# Fitting a nanobody to a DUF6624 protein

An arginine juts from a helix of our target, a DUF6624 domain-containing protein from Gammaproteobacteria, and meets an aspartate on a 113-residue nanobody. All structures and binding changes here are computed predictions, not observations.

Target: MHQRNASRLKEIIRAHCWPGISLVGEEASKAAWLVAQHSVSEAGFMAECVHLLEEAVAKDDAEGWHLAFLQDRVRTLAGEPQYYGTQFDVDENGWPTPFPIKDPASVNERRAQLGLDSLEERLGQMTEQERKRRANSQHAS

Starting nanobody: QVQLQESGGGLVQAGGSLRLSCAASGNFFIYFDTGWYRQAPGKEREFVAAISGDGITGYADSVKGRFTISRDNAKNTVYLQMNSLKPEDTAVYYCASNMGKYWGQGTQVTVSS

A model of the two together, with the target as the first chain:
């Protein structure tokens, strides 16, 4: 499934490296990131994309939060603790809970380096959105 | 447990439109990344479109400009509006969420020439 989209991105990468903002523009660079994010059956390819995206972010040619999300997804799919706390599951009652985080006491420093809000702010946002959704679902039933 | 159910598939002539729905039930968190995928006979399943929890959308090149993904949080539903359909779009369409943890059963889209 994801192999066809990943194959097109691989072709672009081989011709141009990571399709950064300077090469393809902001919207196309975001689209490339989304393709990589959804290549969930292509672990080696996703890891390669993380490496290339790290280089692009270091040159200010890609968004830091794109790197945070992709790297965390690669680690979470591999069963490893994530670095930035960007990947969430739900607990047994359906409330958002992050997958395990490496060195959680310093996670907000790592998040800030890539332009993310604090983990507590993001979790609060998600929790409030779910609270509102449940309130609307009760009225809709 | 979260369950995803696709609907809106069917037979349509080339150039026509369909709207697919992916309705979630159970303890689903609507802000998970949700994607649409499709699988034609004899081919591998391929990415079509995705919407992130923050509302960022993206599309495969083959559908960009023709398909639109959207989300209705109150209805716990993600939509795929498919316009200007081509015979090459014929496939079973699946929705998936939370990095492929949840998958629907699929809905058939058939585009006749």
């Amino acid at each position: 499934m994801h192999q066809r989209n990943a194959s097109r991105l691989k072709e672009i990468i081989r011709a141009h490296c990571w399709p950064g903002i300077s090469l393809v523009g902001e919207e196309a660079s975001k689209a490339a990131w989304l393709v990589a994010q959804h290549s969930v059956s292509e672990a080696g390819f996703m890891a390669e994309c993380v490496h290339l995206l790290e280089e692009a972010v270091a040159k200010d040619d890609a968004e830091g939060w794109h790197l945070a999300f992709l790297q965390d997804r690669v680690r979470t799919l591999a069963g490893e603790p994530q670095y930035y706390g960007t990947q969430f599951d739900v607990d047994e009652n359906g409330w958002p809970t992050p997958f395990p985080i490496k060195d959680p006491a310093s996670v907000n420093e790592r998040r800030a380096q890539l332009g993310l809000d604090s983990l507590e702010e993001r979790l609060g946002q998600m929790t409030e959105q779910e609270r509102k959704r449940r309130a609307n679902s009760q009225h809709a039933s | 447990q979260v369950q995803l159910q696709e609907s809106g598939g069917g037979l349509v002539q080339a150039g026509g439109s369909l709207r697919l729905s992916c309705a979630a039930s159970g303890n689903f968190f609507i802000y998970f990344d949700t994607g649409w995928y499709r699988q034609a006979p004899g081919k591998e399943r391929e990415f079509v479109a995705a919407i992130s929890g923050d509302g960022i959308t993206g599309y495969a090149d083959s559908v960009k400009g023709r398909f639109t993904i959207s989300r209705d949080n109150a209805k716990n539903t993600v939509y795929l509006q498919m316009n200007s359909l081509k015979p090459e779009d014929t496939a079973v369409y699946y929705c998936a969420s939370n990095m492929g943890k949840y998958w629907g059963q699929g809905t058939q889209v058939t585009v006749s020439s």

Numbering runs sequentially along each chain, without an antibody scheme. Each mutant is built on and compared with the current lead, initially this starting nanobody.

## D33W and M99K

We begin with D to W at position 33 and M to K at position 99. The binder's D33, in CDR1, forms a salt bridge with that arginine, R73. Its M99, in CDR3, nestles against target R73, T76, L77 and F99.

According to the structural model, the pair greatly decreases binding. No reliable pose emerges, but losing a salt bridge while bringing a positive charge toward R73 is a plausible cause.

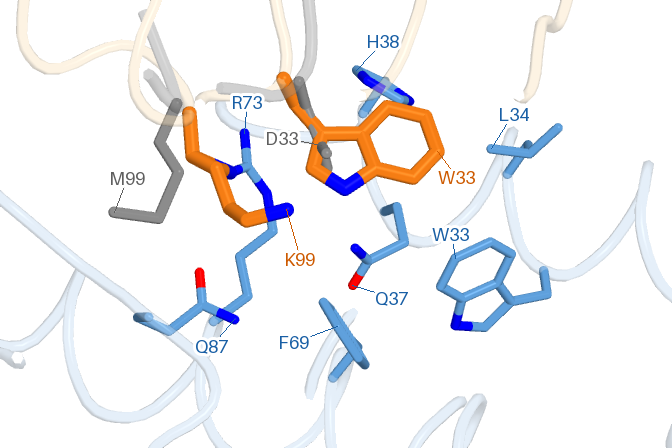
D33W and M99K near target H38, F69 and R73, with old side chains gray, new ones orange and target residues blue. In every panel, a dashed line is a polar contact in that particular model; the text goes by what most predictions agree on, which may be fewer bonds.

## A50Y and T57L

In CDR2 come A to Y at position 50 and T to L at position 57. The alanine rests against target H38, while the threonine grazes L34.

The pair appears detrimental to predicted binding. The nanobody cannot be placed confidently, though tyrosine may simply be too large to fit beside H38.

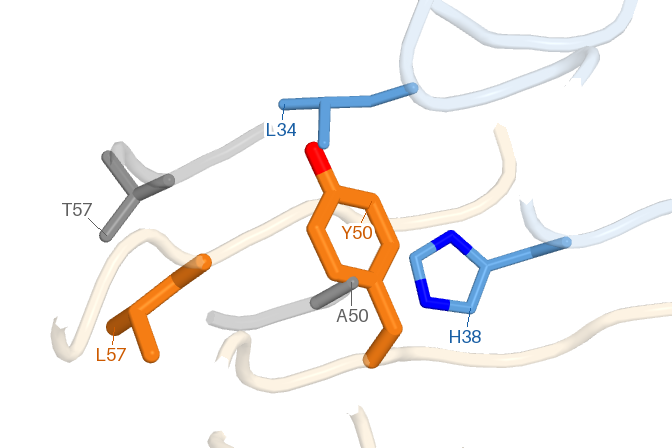
A50Y and T57L beside target L34 and H38.

## F29N and I56E

This mutant has F to N at position 29 and I to E at position 56. The CDR1 phenylalanine covers target V90, P96, M126 and E130; the CDR2 isoleucine meets target K30, W33 and W65.

For this binder, the pair is predicted to be roughly binding-neutral. Asparagine only skims the patch, and glutamate trades the tryptophans for a salt bridge with K30. That bridge may offset the losses, which include binder D54's bridge to target R122.

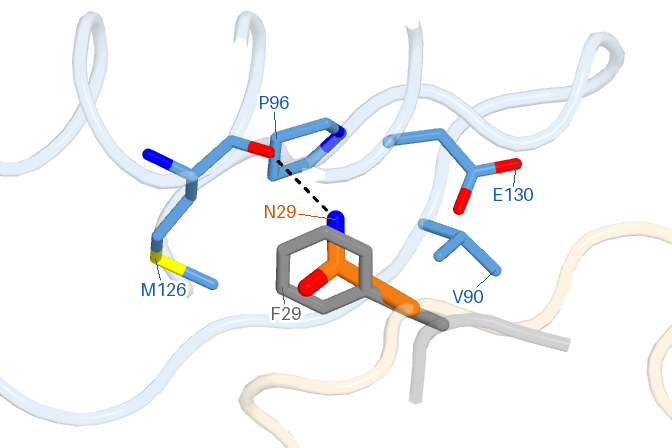
F29N among target V90, P96, M126 and E130.

## F28I and F32M

Two CDR1 rings change: F to I at position 28 and F to M at position 32. The first brushes target E130 and R133, and the second lies on D89 and V90.

The predicted affinity class is essentially unaltered. Isoleucine grazes target V90 and methionine settles against F88 and D89, suggesting that a flexible hydrophobic side chain can stand in at position 32.

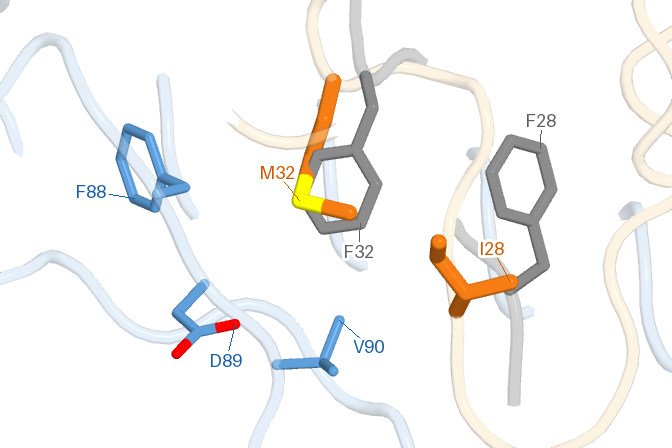
F28I and F32M with target F88, D89 and V90.

## F32S and N98D

Next are F to S at position 32 and N to D at position 98. Both original residues contact target D89, the ring by packing and the CDR3 asparagine through a hydrogen bond.

The computed result is weaker binding, with no dependable pose. Serine probably gives up useful packing, and aspartate may repel D89.

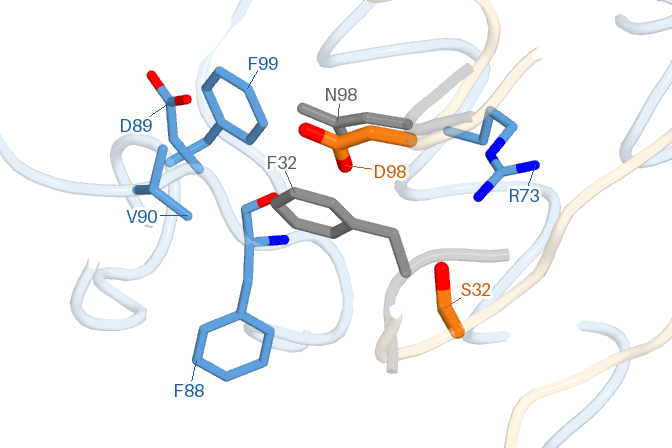
F32S and N98D near target F88, D89 and V90.

## F29M and Y31N

Here F to M at position 29 joins Y to N at position 31. The phenylalanine covers the patch around target V90, and the tyrosine leans on Q129.

Modeling suggests that the binder roughly retains its affinity. Methionine finds no lasting contact, while asparagine lies against target M126. Despite its broad footprint, the ring at position 29 again looks replaceable.

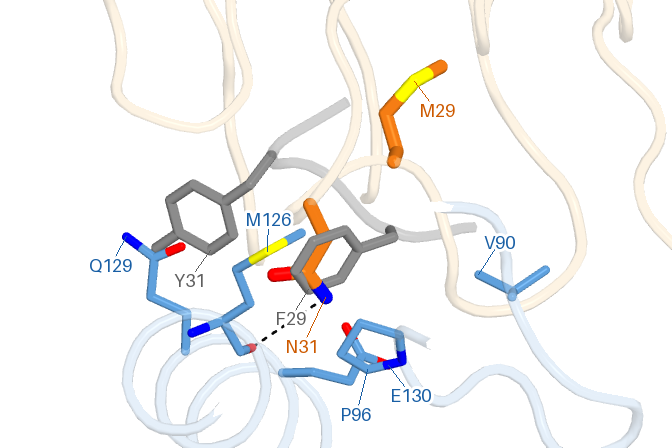
F29M and Y31N with target V90, M126 and Q129.

## Y31R and D33L

Y to R at position 31 replaces the ring on target Q129, and D to L at position 33 replaces the partner of target R73.

According to the structural model, binding decreases sharply. There is no trustworthy pose to inspect, but leucine, though close to aspartate in size, cannot form its salt bridge. The added arginine may also contribute.

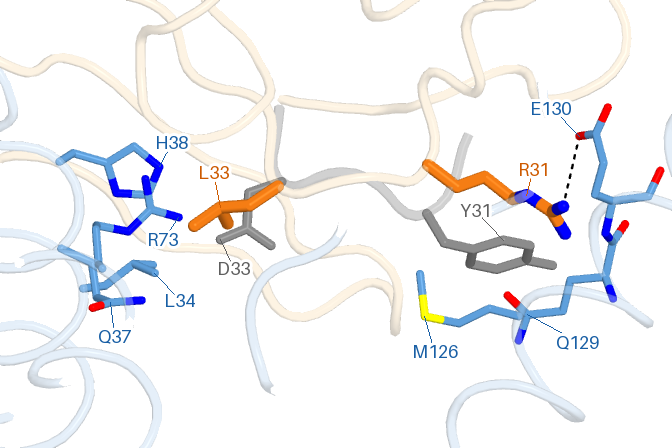
Y31R and D33L near target H38, R73 and Q129.

## Y31F and T57V

Y to F at position 31 and T to V at position 57 each remove a hydroxyl, from the ring on target Q129 and the threonine skimming L34.

The pair appears largely inconsequential for predicted binding. Phenylalanine keeps Q129 and adds target M126, while valine only brushes A31 and L34. Neither hydroxyl seems essential.

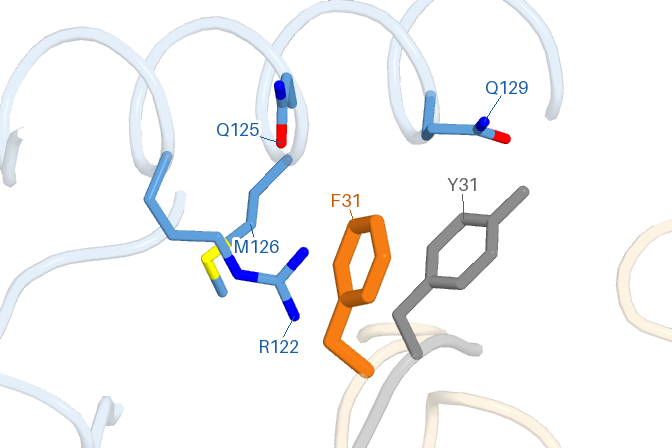
Y31F beside target M126 and Q129.

## F32R and A50Q

This mutant carries F to R at position 32 and A to Q at position 50. The phenylalanine sits on target D89 and V90, the alanine on H38.

For this binder, the pair is predicted to hinder binding, and the pose is uncertain. Arginine might pair with D89 but is a poor match for nonpolar V90, and glutamine may crowd H38.

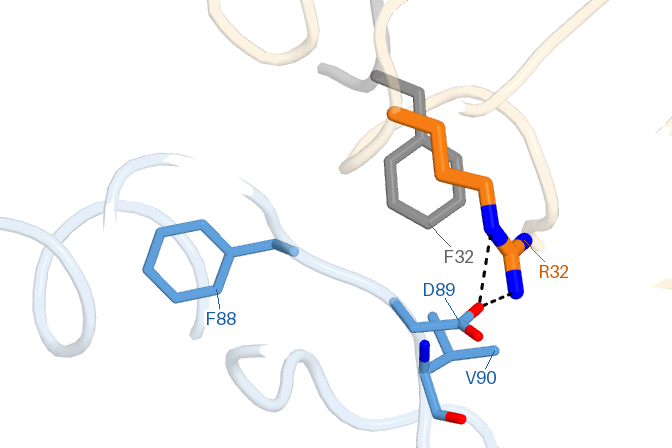
F32R near target F88, D89 and V90.

## F29E and A50V

F to E at position 29 comes with A to V at position 50. The ring's partners include target V90 and E130, while the alanine abuts H38.

The predicted affinity class is compromised, and no convincing pose is found. Glutamate could repel E130. Position 50 has also now been enlarged in three losing mutants, which suggests limited room, although none isolates that change.

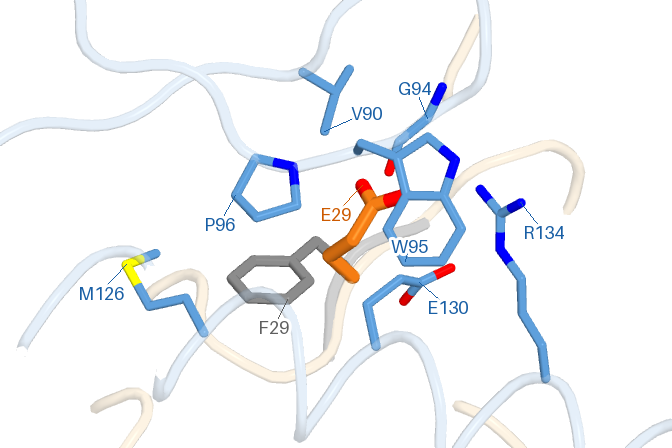
F29E among target V90, P96, M126 and E130.

## Y31H and T57L

With Y to H at position 31 and T to L at position 57, we revisit the contact with target Q129 and the light touch on L34.

Computed binding is about the same. Histidine hydrogen-bonds to the target's M126 backbone and lies against Q129 and E130, but binder Y37 loses its hydrogen bond to target H38. Leucine still just grazes L34, and its tolerance here points to tyrosine at position 50 as the earlier problem.

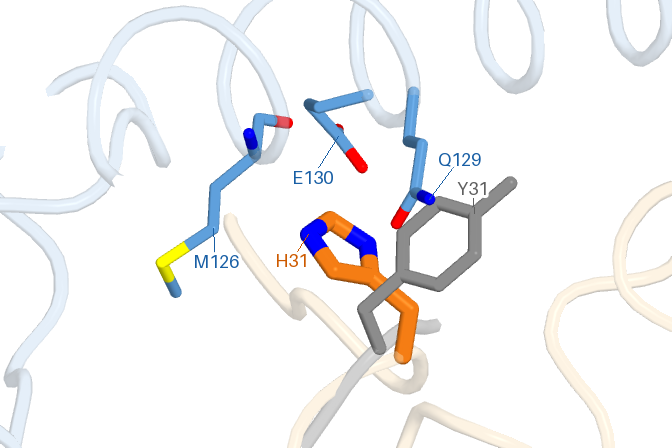
Y31H with target M126, Q129 and E130.

## N27R and Y31F

N to R at position 27 accompanies Y to F at position 31. The asparagine hydrogen-bonds to the target's E92 backbone and touches G94; the tyrosine rests on Q129.

Modeling suggests that affinity stays about level. Arginine preserves both contacts and also lies along E92, while phenylalanine again reaches target M126. Extra contact need not mean extra affinity, and the starting nanobody remains the current lead.

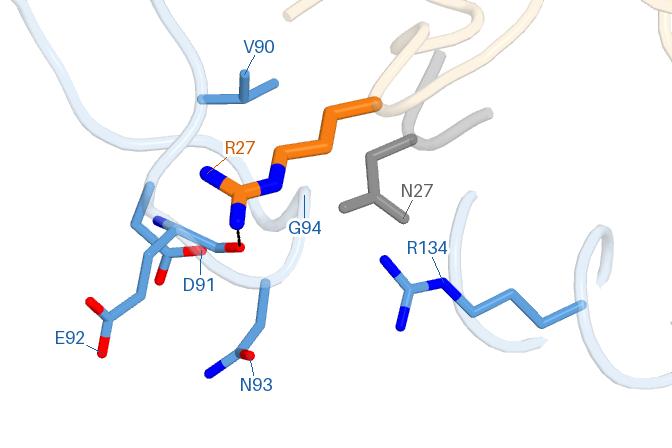
N27R beside target E92, N93 and G94.

## S52D and K101Q

Now come S to D at position 52 and K to Q at position 101. The CDR2 serine has no consistent partner, whereas the CDR3 lysine forms a salt bridge with target D89.

According to the structural model, the pair increases binding, and this mutant becomes the current lead. Aspartate also lacks a steady partner, and glutamine only skims target D89 and F99. Nearby, binder N98 moves its hydrogen bond from target D89 to the F88 backbone, and binder M99 picks up target Q87. CDR3 may be better seated, but the contacts do not clearly explain the gain.

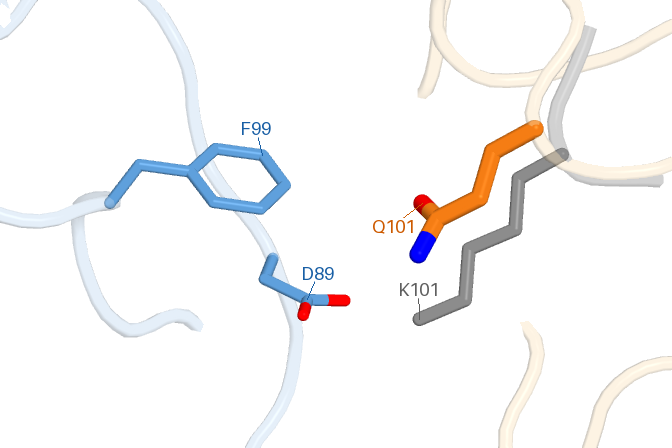
K101Q near target D89 and F99.

## I30F and D33P

The updated lead receives I to F at position 30 and D to P at position 33. The isoleucine leans on target R133, and the aspartate pairs with R73.

These substitutions appear detrimental to predicted binding. Phenylalanine maintains the R133 contact, but proline hardly reaches target H38 or R73. The missing salt bridge is again the likelier cause.

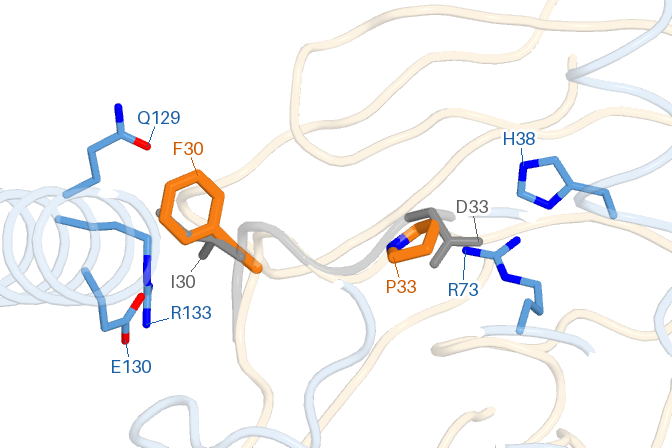
I30F and D33P with target H38, R73 and R133.

## F29R and M99Y

This mutant combines F to R at position 29 with M to Y at position 99. The phenylalanine covers the target's V90 patch, and the methionine now touches R73, T76, Q87 and F99.

For this binder, the combination is expected to hinder binding. Arginine bridges to target E130 but approaches the positive R133 and R134, while tyrosine exchanges target T76 for F88. The pose shifts, and binder I30, Y31 and N98 lose contacts, which probably outweighs the new bridge.

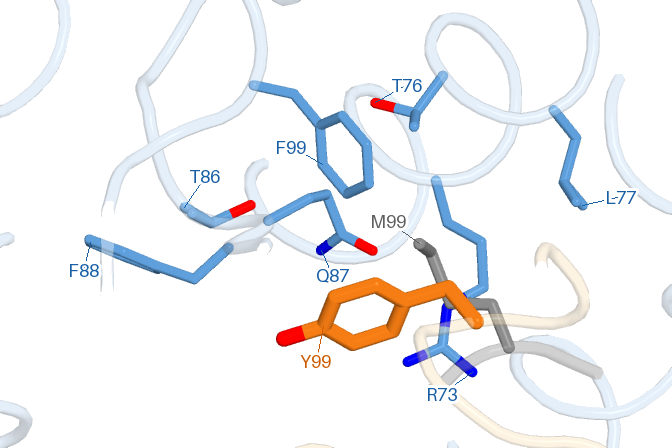
M99Y among target R73, T76, Q87, F88 and F99.

## Y31F and T57I

Y to F at position 31 is paired with T to I at position 57. In the current lead, the tyrosine rests on target Q129 and the threonine grazes L34.

The predicted affinity class is greatly improved, so both substitutions join the current lead. Phenylalanine spans target M126 and Q129, and isoleucine still only brushes L34. Binder F47 gains target V35, while binder N27 loses target G94.

A better hydrophobic fit may help, but these small changes do not explain so large a gain. The same phenylalanine featured in two neutral mutants, so isoleucine or the inherited substitutions at 52 and 101 may matter.

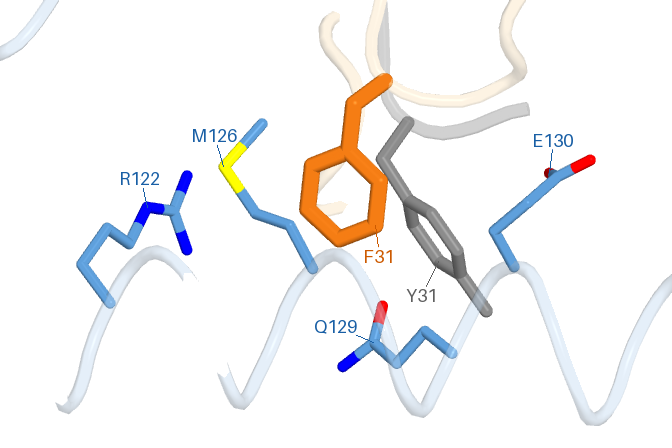
Y31F near target R122, M126, Q129 and E130.

## D33H and D54W

D to H at position 33 and D to W at position 54 replace two aspartates. The first touches target H38 and bridges to R73; the second bridges to R122.

The computed result is much weaker binding. Both rings lie against the respective arginines, but the salt bridges vanish, the pose moves and binder N98 loses its hydrogen bond to target F88. Packing seems a poor replacement for charge pairing here.

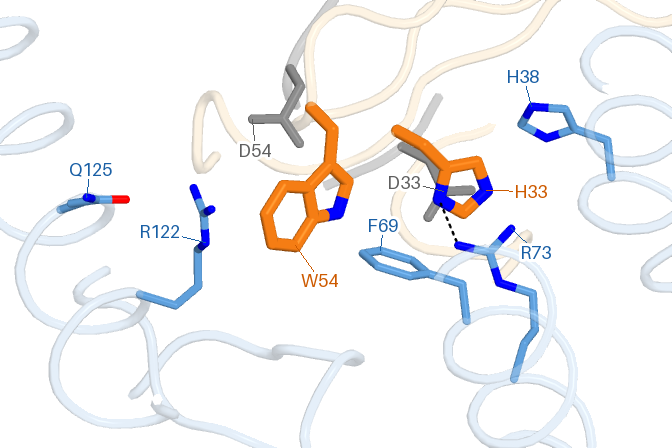
D33H and D54W with target H38, F69, R73 and R122.

## What this target wants

The best design carries Y to F at position 31, S to D at position 52, T to I at position 57 and K to Q at position 101. It is predicted to bind far better than the start, with a confidently modeled interface.

Final nanobody: QVQLQESGGGLVQAGGSLRLSCAASGNFFIFFDTGWYRQAPGKEREFVAAIDGDGIIGYADSVKGRFTISRDNAKNTVYLQMNSLKPEDTAVYYCASNMGQYWGQGTQVTVSS

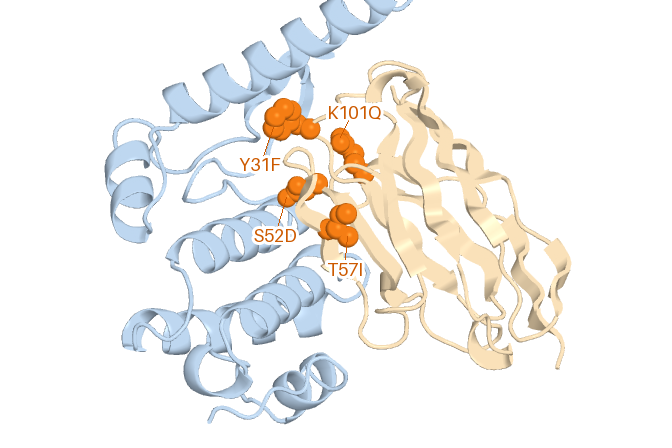
The final complex, with the target pale blue, the binder pale orange and side chains that differ from the start as orange spheres.

The predictions favor acidic residues facing the target's R73 and R122. The case is strongest for binder D33, since every mutant replacing it loses ground, though always alongside another substitution. The D54 bridge is less certain, as one neutral mutant does without it.

Around those charges, the favored binder offers hydrophobic packing: F31 on target M126 and Q129, phenylalanine or methionine at 32 against the strand around target D89, and M99 among target R73, T76, Q87 and F99. It keeps a small alanine at 50 beside target H38 and a neutral hydrogen-bonding residue at 98. The predicted gains come as pairs, D52 with Q101 and F31 with I57, so no single residue earns the credit.

The predictions argue against removing the charge at binder position 33, enlarging 50, or placing serine or arginine at 32, aspartate at 98, or lysine or tyrosine at 99. Position 29 tolerates the neutral replacements tried, but either charge there turns up only in mutants with weaker predicted binding.